# Shaping a nanobody against a DUF721 protein

The target was a DUF721 domain-containing protein from Actinomycetota, and the sequence used here may be just one domain of it. The site lay across helices that present hydrophobic side chains alongside negatively charged glutamates.

Target sequence: MSRRAPRPLTAALDSLTAGLAPPGLIAEVQRVWRDAVGAEVARVASPVSERDGTVTVVCESATWAQELELLGPTLAEALNARLRTARVRGLRCRVQR

Starting nanobody (VHH): QVQLQESGGGLVQAGGSLKLSCTASGLTSSIKTMGWFRQIARKKREFVASIRWSDGSTNYLDSVKGRFIISRDDAKNTLYLQMNSLKPEDTAVYYCAALKSRLLLDSEDFYAYWGQGTQVTVSS

In silico complex, binder last:
Amino acid sequence: MSRRAPRPLTAALDSLTAGLAPPGLIAEVQRVWRDAVGAEVARVASPVSERDGTVTVVCESATWAQELELLGPTLAEALNARLRTARVRGLRCRVQR
Amino acid sequence: QVQLQESGGGLVQAGGSLKLSCTASGLTSSIKTMGWFRQIARKKREFVASIRWSDGSTNYLDSVKGRFIISRDDAKNTLYLQMNSLKPEDTAVYYCAALKSRLLLDSEDFYAYWGQGTQVTVSS
Repeated sequence: MSRRAPRPLTAALDSLTAGLAPPGLIAEVQRVWRDAVGAEVARVASPVSERDGTVTVVCESATWAQELELLGPTLAEALNARLRTARVRGLRCRVQR
Repeated sequence: QVQLQESGGGLVQAGGSLKLSCTASGLTSSIKTMGWFRQIARKKREFVASIRWSDGSTNYLDSVKGRFIISRDDAKNTLYLQMNSLKPEDTAVYYCAALKSRLLLDSEDFYAYWGQGTQVTVSS
């Protein structure tokens, strides 16, 4: 049995640096979050998960959660403008326990 | 519809002051928060300051705190930005913006209404 050919160093380095990129939609949303929503929102609300294009955001208070859900279409548009593919369909906000 | 018109921009030496005005007209009763943004070249507009109409609460970009004062005149539907101790870094096109939420938001993406902008140039 011959051994597999060694991979070029350049390809291995590219794979390692590509592997450091966030792998899914939630990771991409987290990367662009502050730029999209601004410093005030980023301090009090954090995206924690995504399912079927719906991003779940944990907020410090019910007031923040309610207002951010009302702005949900605007937030989704702002996120999608900064994502490689426009995959955010909406936001769901929950209050941090 | 809401229309916003800025005025008061111009050329000023570093250390100087300017006062910007923004007059709102149209269906202004729905506006809950107004603010100022600035744009250098073709970059994204940077938040400067915002004010809640109902109680006058304010939010400022950290680099302008203590130098800039946002205020409003409810009777004239006019927003102001008093800019003191101006630096060359403050050179930008300044935009007035408005939104229907009471939140003091600092992202341009939330603001629905925009003025045309007024140039502020601070010479060294």

Nothing here was measured: the structures were predicted, and the effect of each change was inferred from how a model rated the interface. Residues are numbered sequentially along each chain, not by an antibody scheme.

The starting nanobody met the target mainly through its third binding loop, CDR3. Its S101 formed a hydrogen bond with target E67, L103 lay against target W64 and E67, and L104 rested on target E40. Further along the loop, D109 made a salt bridge with target R82, and F110 touched target V37, T74 and L75.

Each trial changed the nanobody and was compared with the working design, meaning the best one found up to that point.

## Both sides of the CDR3 loop

Trial 1, S101Y/F110S, ranked worse than the start. The model could not place this variant reliably, so there were no new contacts to read. A bulky tyrosine replaced the serine bonded to target E67, and a small polar serine replaced the ring covering target V37, T74 and L75. Either crowding or lost hydrophobic contact could have been responsible.

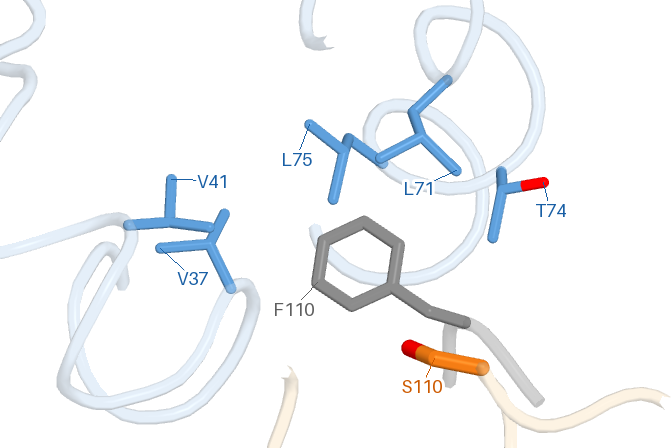
F110S near target V37, T74 and L75, with the old side chain in gray, the new one in orange and target residues in blue. Here and below, any dashes link polar atoms that lie close in one sampled model; the text follows the consensus of the predictions, so the two can differ.

Trial 2 introduced L103F/D109Q, which the calculation favored. Where leucine had reached only target W64 and E67, F103 also touched E40, V41, V44, L68 and L71, suggesting that the larger ring filled a mostly hydrophobic hollow between the helices. Q109 stayed against target A78 but gave up the salt bridge to R82.

Elsewhere, binder K32 gained a salt bridge to target E67, binder K44 no longer sat near the like charge of target R82, and binder D106 lost its hydrogen bond to target A39. The ring is an attractive explanation for the gain, although this trial did not separate the two changes. Both entered the working design.

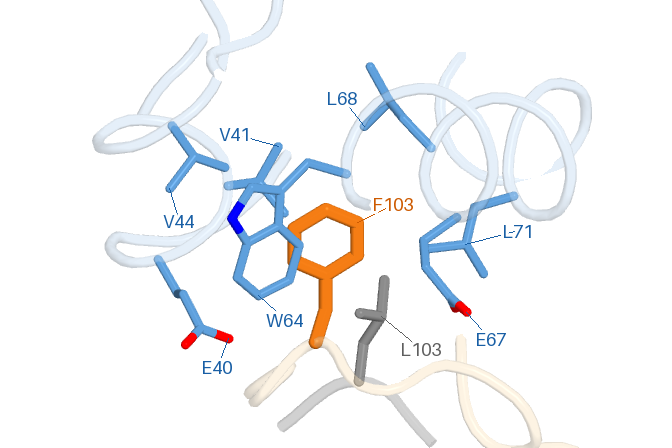
L103F among target E40, V41, V44, W64, E67, L68 and L71.

In trial 3, R102N/D106E was predicted to stabilize the complex. R102 had leaned on target W64 and E67 and made a backbone hydrogen bond to E67. Asparagine kept that bond and added another through its side chain, so a short amide may fit beside this glutamate better than a long, charged arginine. Binder D106 had only grazed target G38, and E106 found no lasting partner. The contacts therefore pointed toward position 102 without proving its role, and both changes were carried forward.

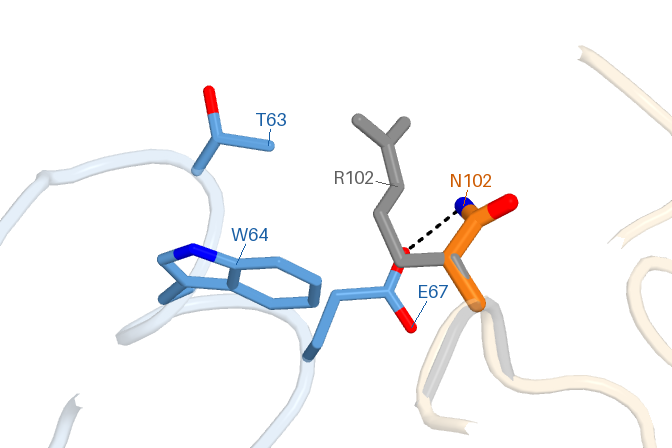
R102N beside target T63, W64 and E67.

## The hollow between target E40 and E67, and its neighbors

Trial 4, N102R/F103L, restored two starting residues and ranked far worse. R102 touched target E67 without either of the asparagine's hydrogen bonds. L103 still reached target V41, W64, E67 and L68, but lost E40, V44 and L71. New contacts from binder L105 to target V37, and from binder E106 to target G38 and A39, did not compensate. The N102 and F103 pair evidently mattered, and it stayed in the working design.

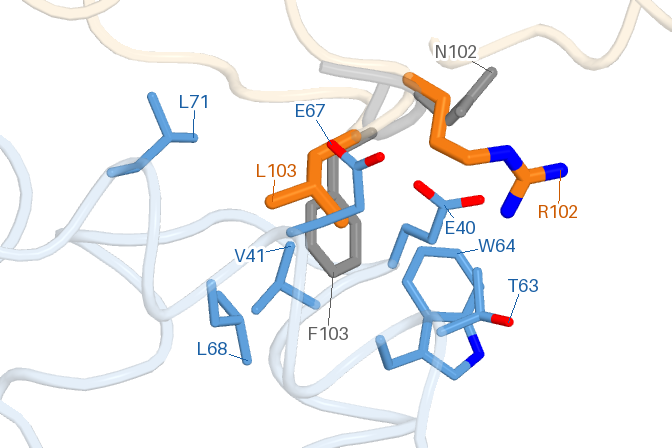
N102R/F103L with target E40, V41, W64, E67, L68 and L71.

Trial 5 combined L104R/F110H and was strongly disfavored by the calculation. L104 had rested on target E40 and made a backbone hydrogen bond to it, while F110 had covered target T74 and L75. No dependable arrangement emerged for the variant. Arginine near a glutamate looks sensible on paper, but any attraction may have been outweighed by losing the leucine's fit or by putting a more polar ring beside target L75.

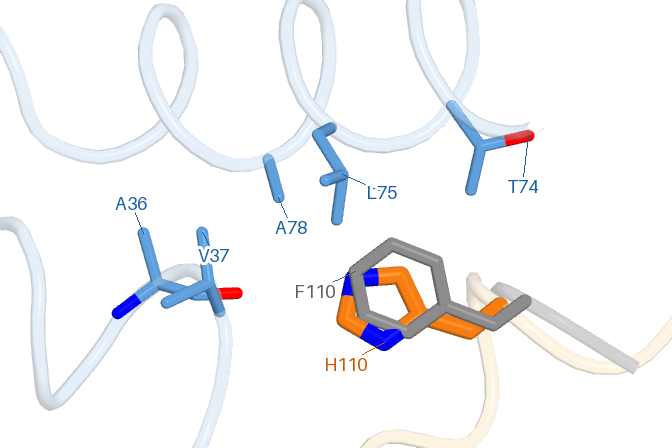
F110H near target V37, T74, L75 and A78.

With S101G/L104Y, trial 6 produced a nanobody much less likely to bind, by the model. Its position on the target was uncertain. Glycine removed the serine side chain that had bonded to target E67 and touched L71, and tyrosine put a broad ring where leucine had met target E40. A looser loop and a poorly fitting ring were both plausible causes, and this trial alone could not distinguish them.

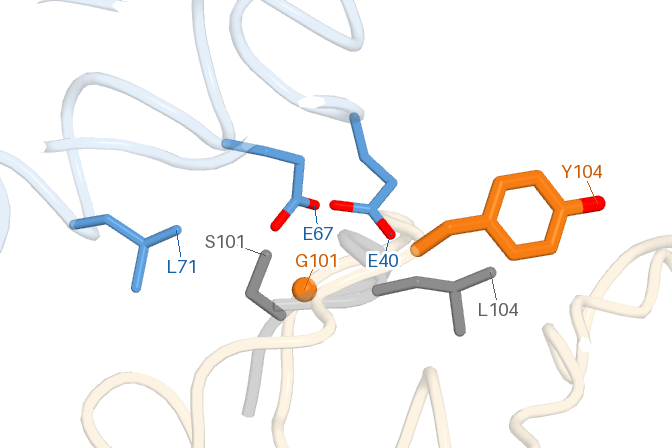
S101G/L104Y alongside target E40, E67 and L71.

Trial 7 tested N102K/F103V, which was predicted to destabilize the complex greatly. Like arginine before it, K102 touched target E67 but lacked the asparagine's hydrogen bonds. V103 retained only target W64 and L71 from the ring's broad footprint. A new salt bridge between binder E106 and target R34 did not rescue the variant. As in trial 4, a positive charge beside the glutamate seemed a poor trade for well-placed hydrogen bonds and a filled hollow.

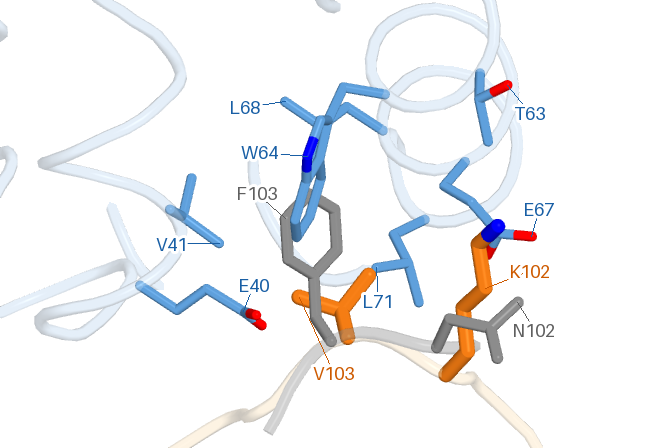
N102K/F103V among target V41, W64, E67, L68 and L71.

## The patch at target L75 and the rim at E67

In trial 8, K32L/F110L ranked far below the working design. Binder K32, in CDR1, had formed a salt bridge with target E67, whereas the uncharged leucine hardly reached it. L110 still touched target T74 and L75, as the phenylalanine had. The clearest loss was thus the charge pair, although a smaller side chain can touch the same neighbors while covering them less well.

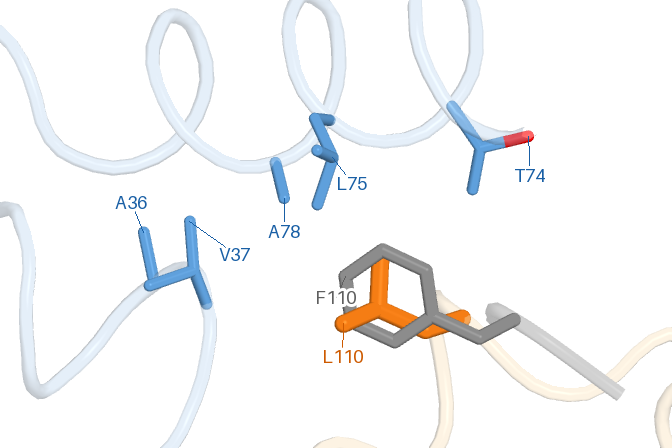
F110L, one of the paired changes, beside target T74, L75 and A78.

Trial 9 made F110L alone, and the calculation disfavored it. Leucine kept target T74 and L75 and even added V37, while binder Q109 gained a hydrogen bond to the backbone of target E77. These contacts do not explain the decline, though the flat ring may simply suit this surface better. Because the drop was milder than in trial 8, K32L probably carried a cost of its own there. The working design kept both K32 and F110.

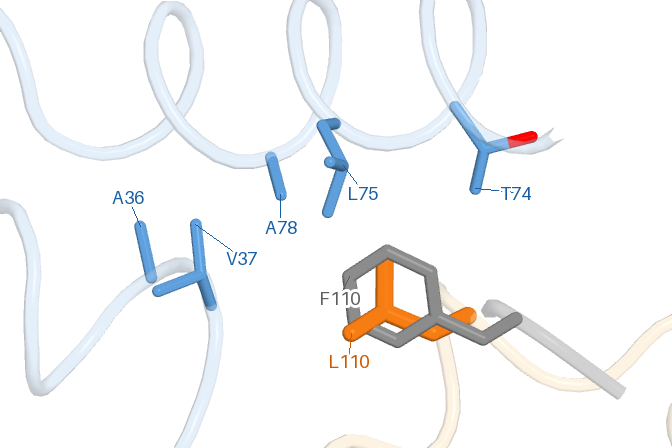
F110L with target A36, V37, T74, L75 and A78.

Trial 10, the single change S101G, ranked about level with the working design and was not adopted. Glycine lost the hydrogen bond to target E67 and the contact with L71, while binder N102 settled against E67. A hydrogen bond that looks useful in a structure can therefore be dispensable. The result also pointed to L104Y as the main liability in trial 6, either alone or in combination with the glycine.

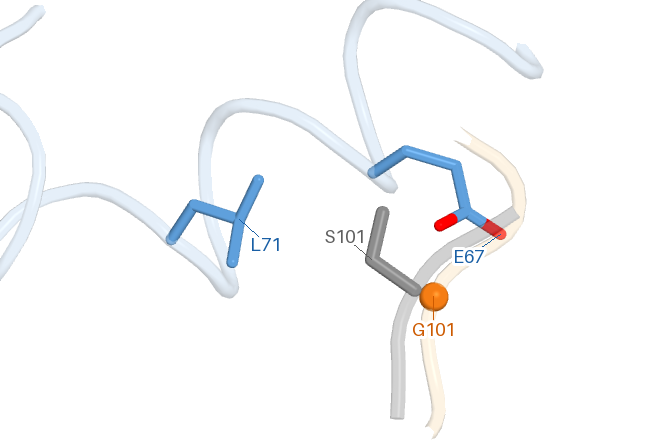
S101G next to target E67 and L71.

## The loop segment facing target E40 and E67

Trial 11 brought in F103G/L104F, and the model judged binding much less likely. It offered no trustworthy placement for the variant. Glycine left no side chain for the hollow lined by target V41, V44, W64, L68 and L71. A ring one position along, where L104 had met target E40, apparently could not stand in. Adjacent side chains often point in different directions, so they are seldom interchangeable.

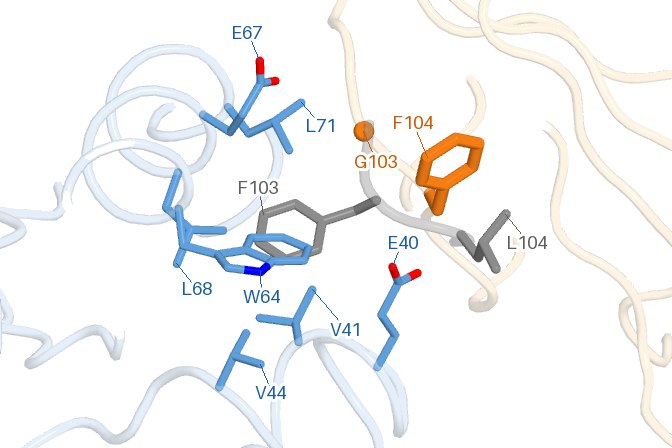
F103G/L104F with target E40, V41, V44, W64, L68 and L71.

S101E, the only change in trial 12, ranked far worse. Serine had bonded to target E67 and touched L71, but the glutamate variant could not be positioned with confidence. Since glycine was tolerated here, losing the serine's contacts is an unlikely explanation. More probably, the trouble lay in what was added: a longer side chain carrying a negative charge next to the negative E67 of the target.

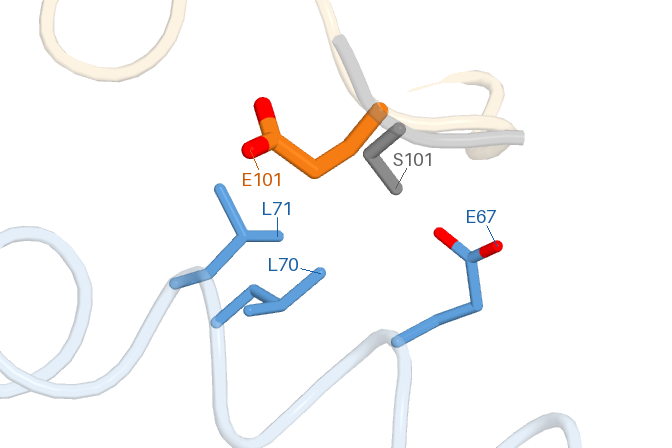
S101E near target E67, L70 and L71.

Trial 13 paired S101I/F103T, a combination the calculation heavily disfavored. The predicted complex was too uncertain to show new contacts. Isoleucine may have crowded the space the serine occupied by target E67 and L71, while threonine offered a small, partly polar group to the hollow that F103 had filled. Both ideas agree with earlier trials, but neither change was isolated.

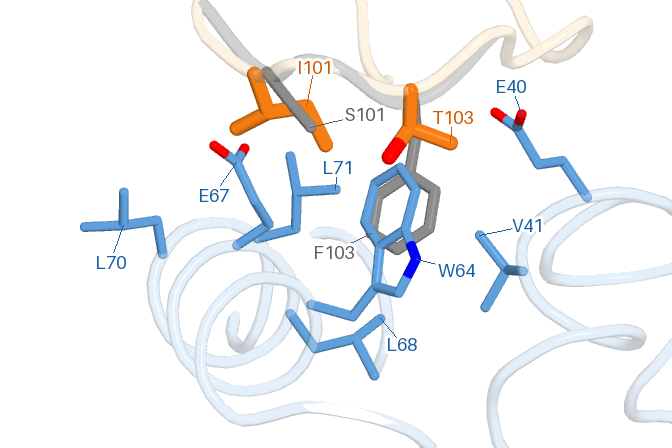
S101I/F103T laid onto the earlier design's pose, with target V41, W64, E67, L68 and L71.

In trial 14, F103V/L104V was predicted to destabilize the complex severely. Again the model settled on no clear binding arrangement. Both side chains remained hydrophobic, but valine is short and branches close to the backbone. It probably could not reproduce the reach of F103 toward target V44 and L68, or perhaps the fit of L104 against target E40. The working design remained the one from trial 3.

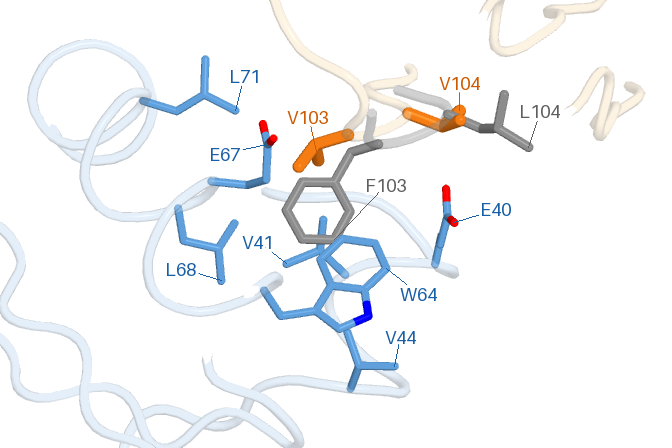
F103V/L104V among target E40, V41, V44, W64, L68 and L71.

## The surface from target A36 across to A78

Trial 15 made the single change S107I, and it ranked better. In the working design, serine had no persistent contact with the target, whereas isoleucine lay against target A36 and V37 at the end of a helix. Nearby, binder E106 gained contact with target G38 and a hydrogen bond to the backbone of A39, and binder F110 reached target L71. The new side chain probably helped by covering nonpolar surface and seating the surrounding loop. S107I joined the working design.

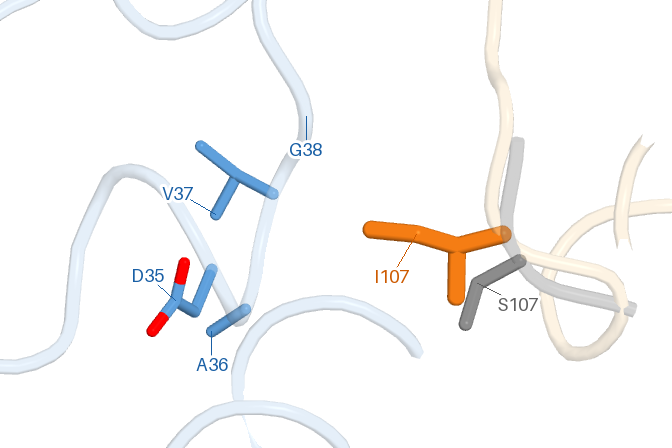
S107I beside target D35, A36, V37 and G38.

Trial 16, W53L/F110L, was strongly disfavored by the calculation and was not kept. F110 had been touching target L71, T74, L75 and A78, while binder W53, in CDR2, had no consistent target contact. The variant's placement was unreliable. F110L had already been costly in an earlier design, and removing the tryptophan may also have disturbed the nanobody's own loops, but the two effects could not be separated.

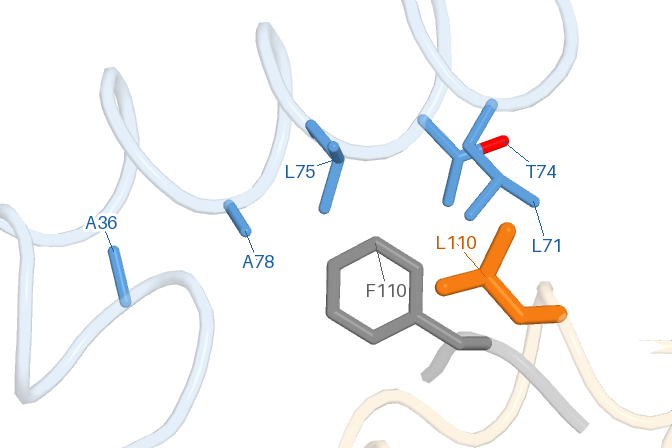
F110L near target A36, L71, T74, L75 and A78.

## The interface as a whole

The best design was the one from trial 15. It carried R102N/L103F/D106E/S107I/D109Q, ranked far better than the start and had a confidently predicted interface.

Final sequence: QVQLQESGGGLVQAGGSLKLSCTASGLTSSIKTMGWFRQIARKKREFVASIRWSDGSTNYLDSVKGRFIISRDDAKNTLYLQMNSLKPEDTAVYYCAALKSNFLLEIEQFYAYWGQGTQVTVSS

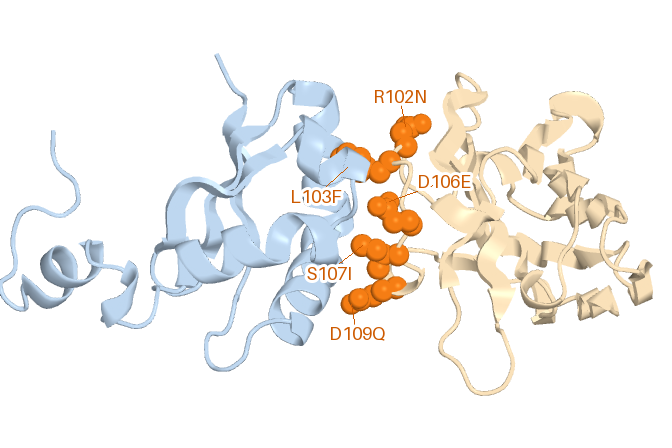
The whole final complex, with the target in pale blue, the binder in pale orange and side chains that differ from the start as orange spheres.

Against this target, the predictions favor a CDR3 with well-fitted hydrophobic side chains. Binder F103 fills the hollow around target V41, V44, W64, L68 and L71, binder F110 covers the patch around target L75, and binder I107 covers target A36 and V37. Leucine is the best-supported choice at binder position 104, against target E40, although it was only ever replaced alongside another change.

Around these, the predictions favor polar partners for the target's glutamates. Binder N102 hydrogen bonds to target E67, and position 101 suits a small residue, either serine or glycine. Binder K32 appears worth keeping, though its salt bridge was not among the final contacts. Binder R52 paired with target E40 in the final model but was never varied, and the separate contributions of binder E106 and Q109 remain unknown.

The clearest things to avoid, by the model, are glutamate at binder position 101 and leucine in place of the ring at 110. The paired changes also argue against bulk at 101, long positive side chains at 102, anything smaller than phenylalanine at 103 and aromatic rings at 104.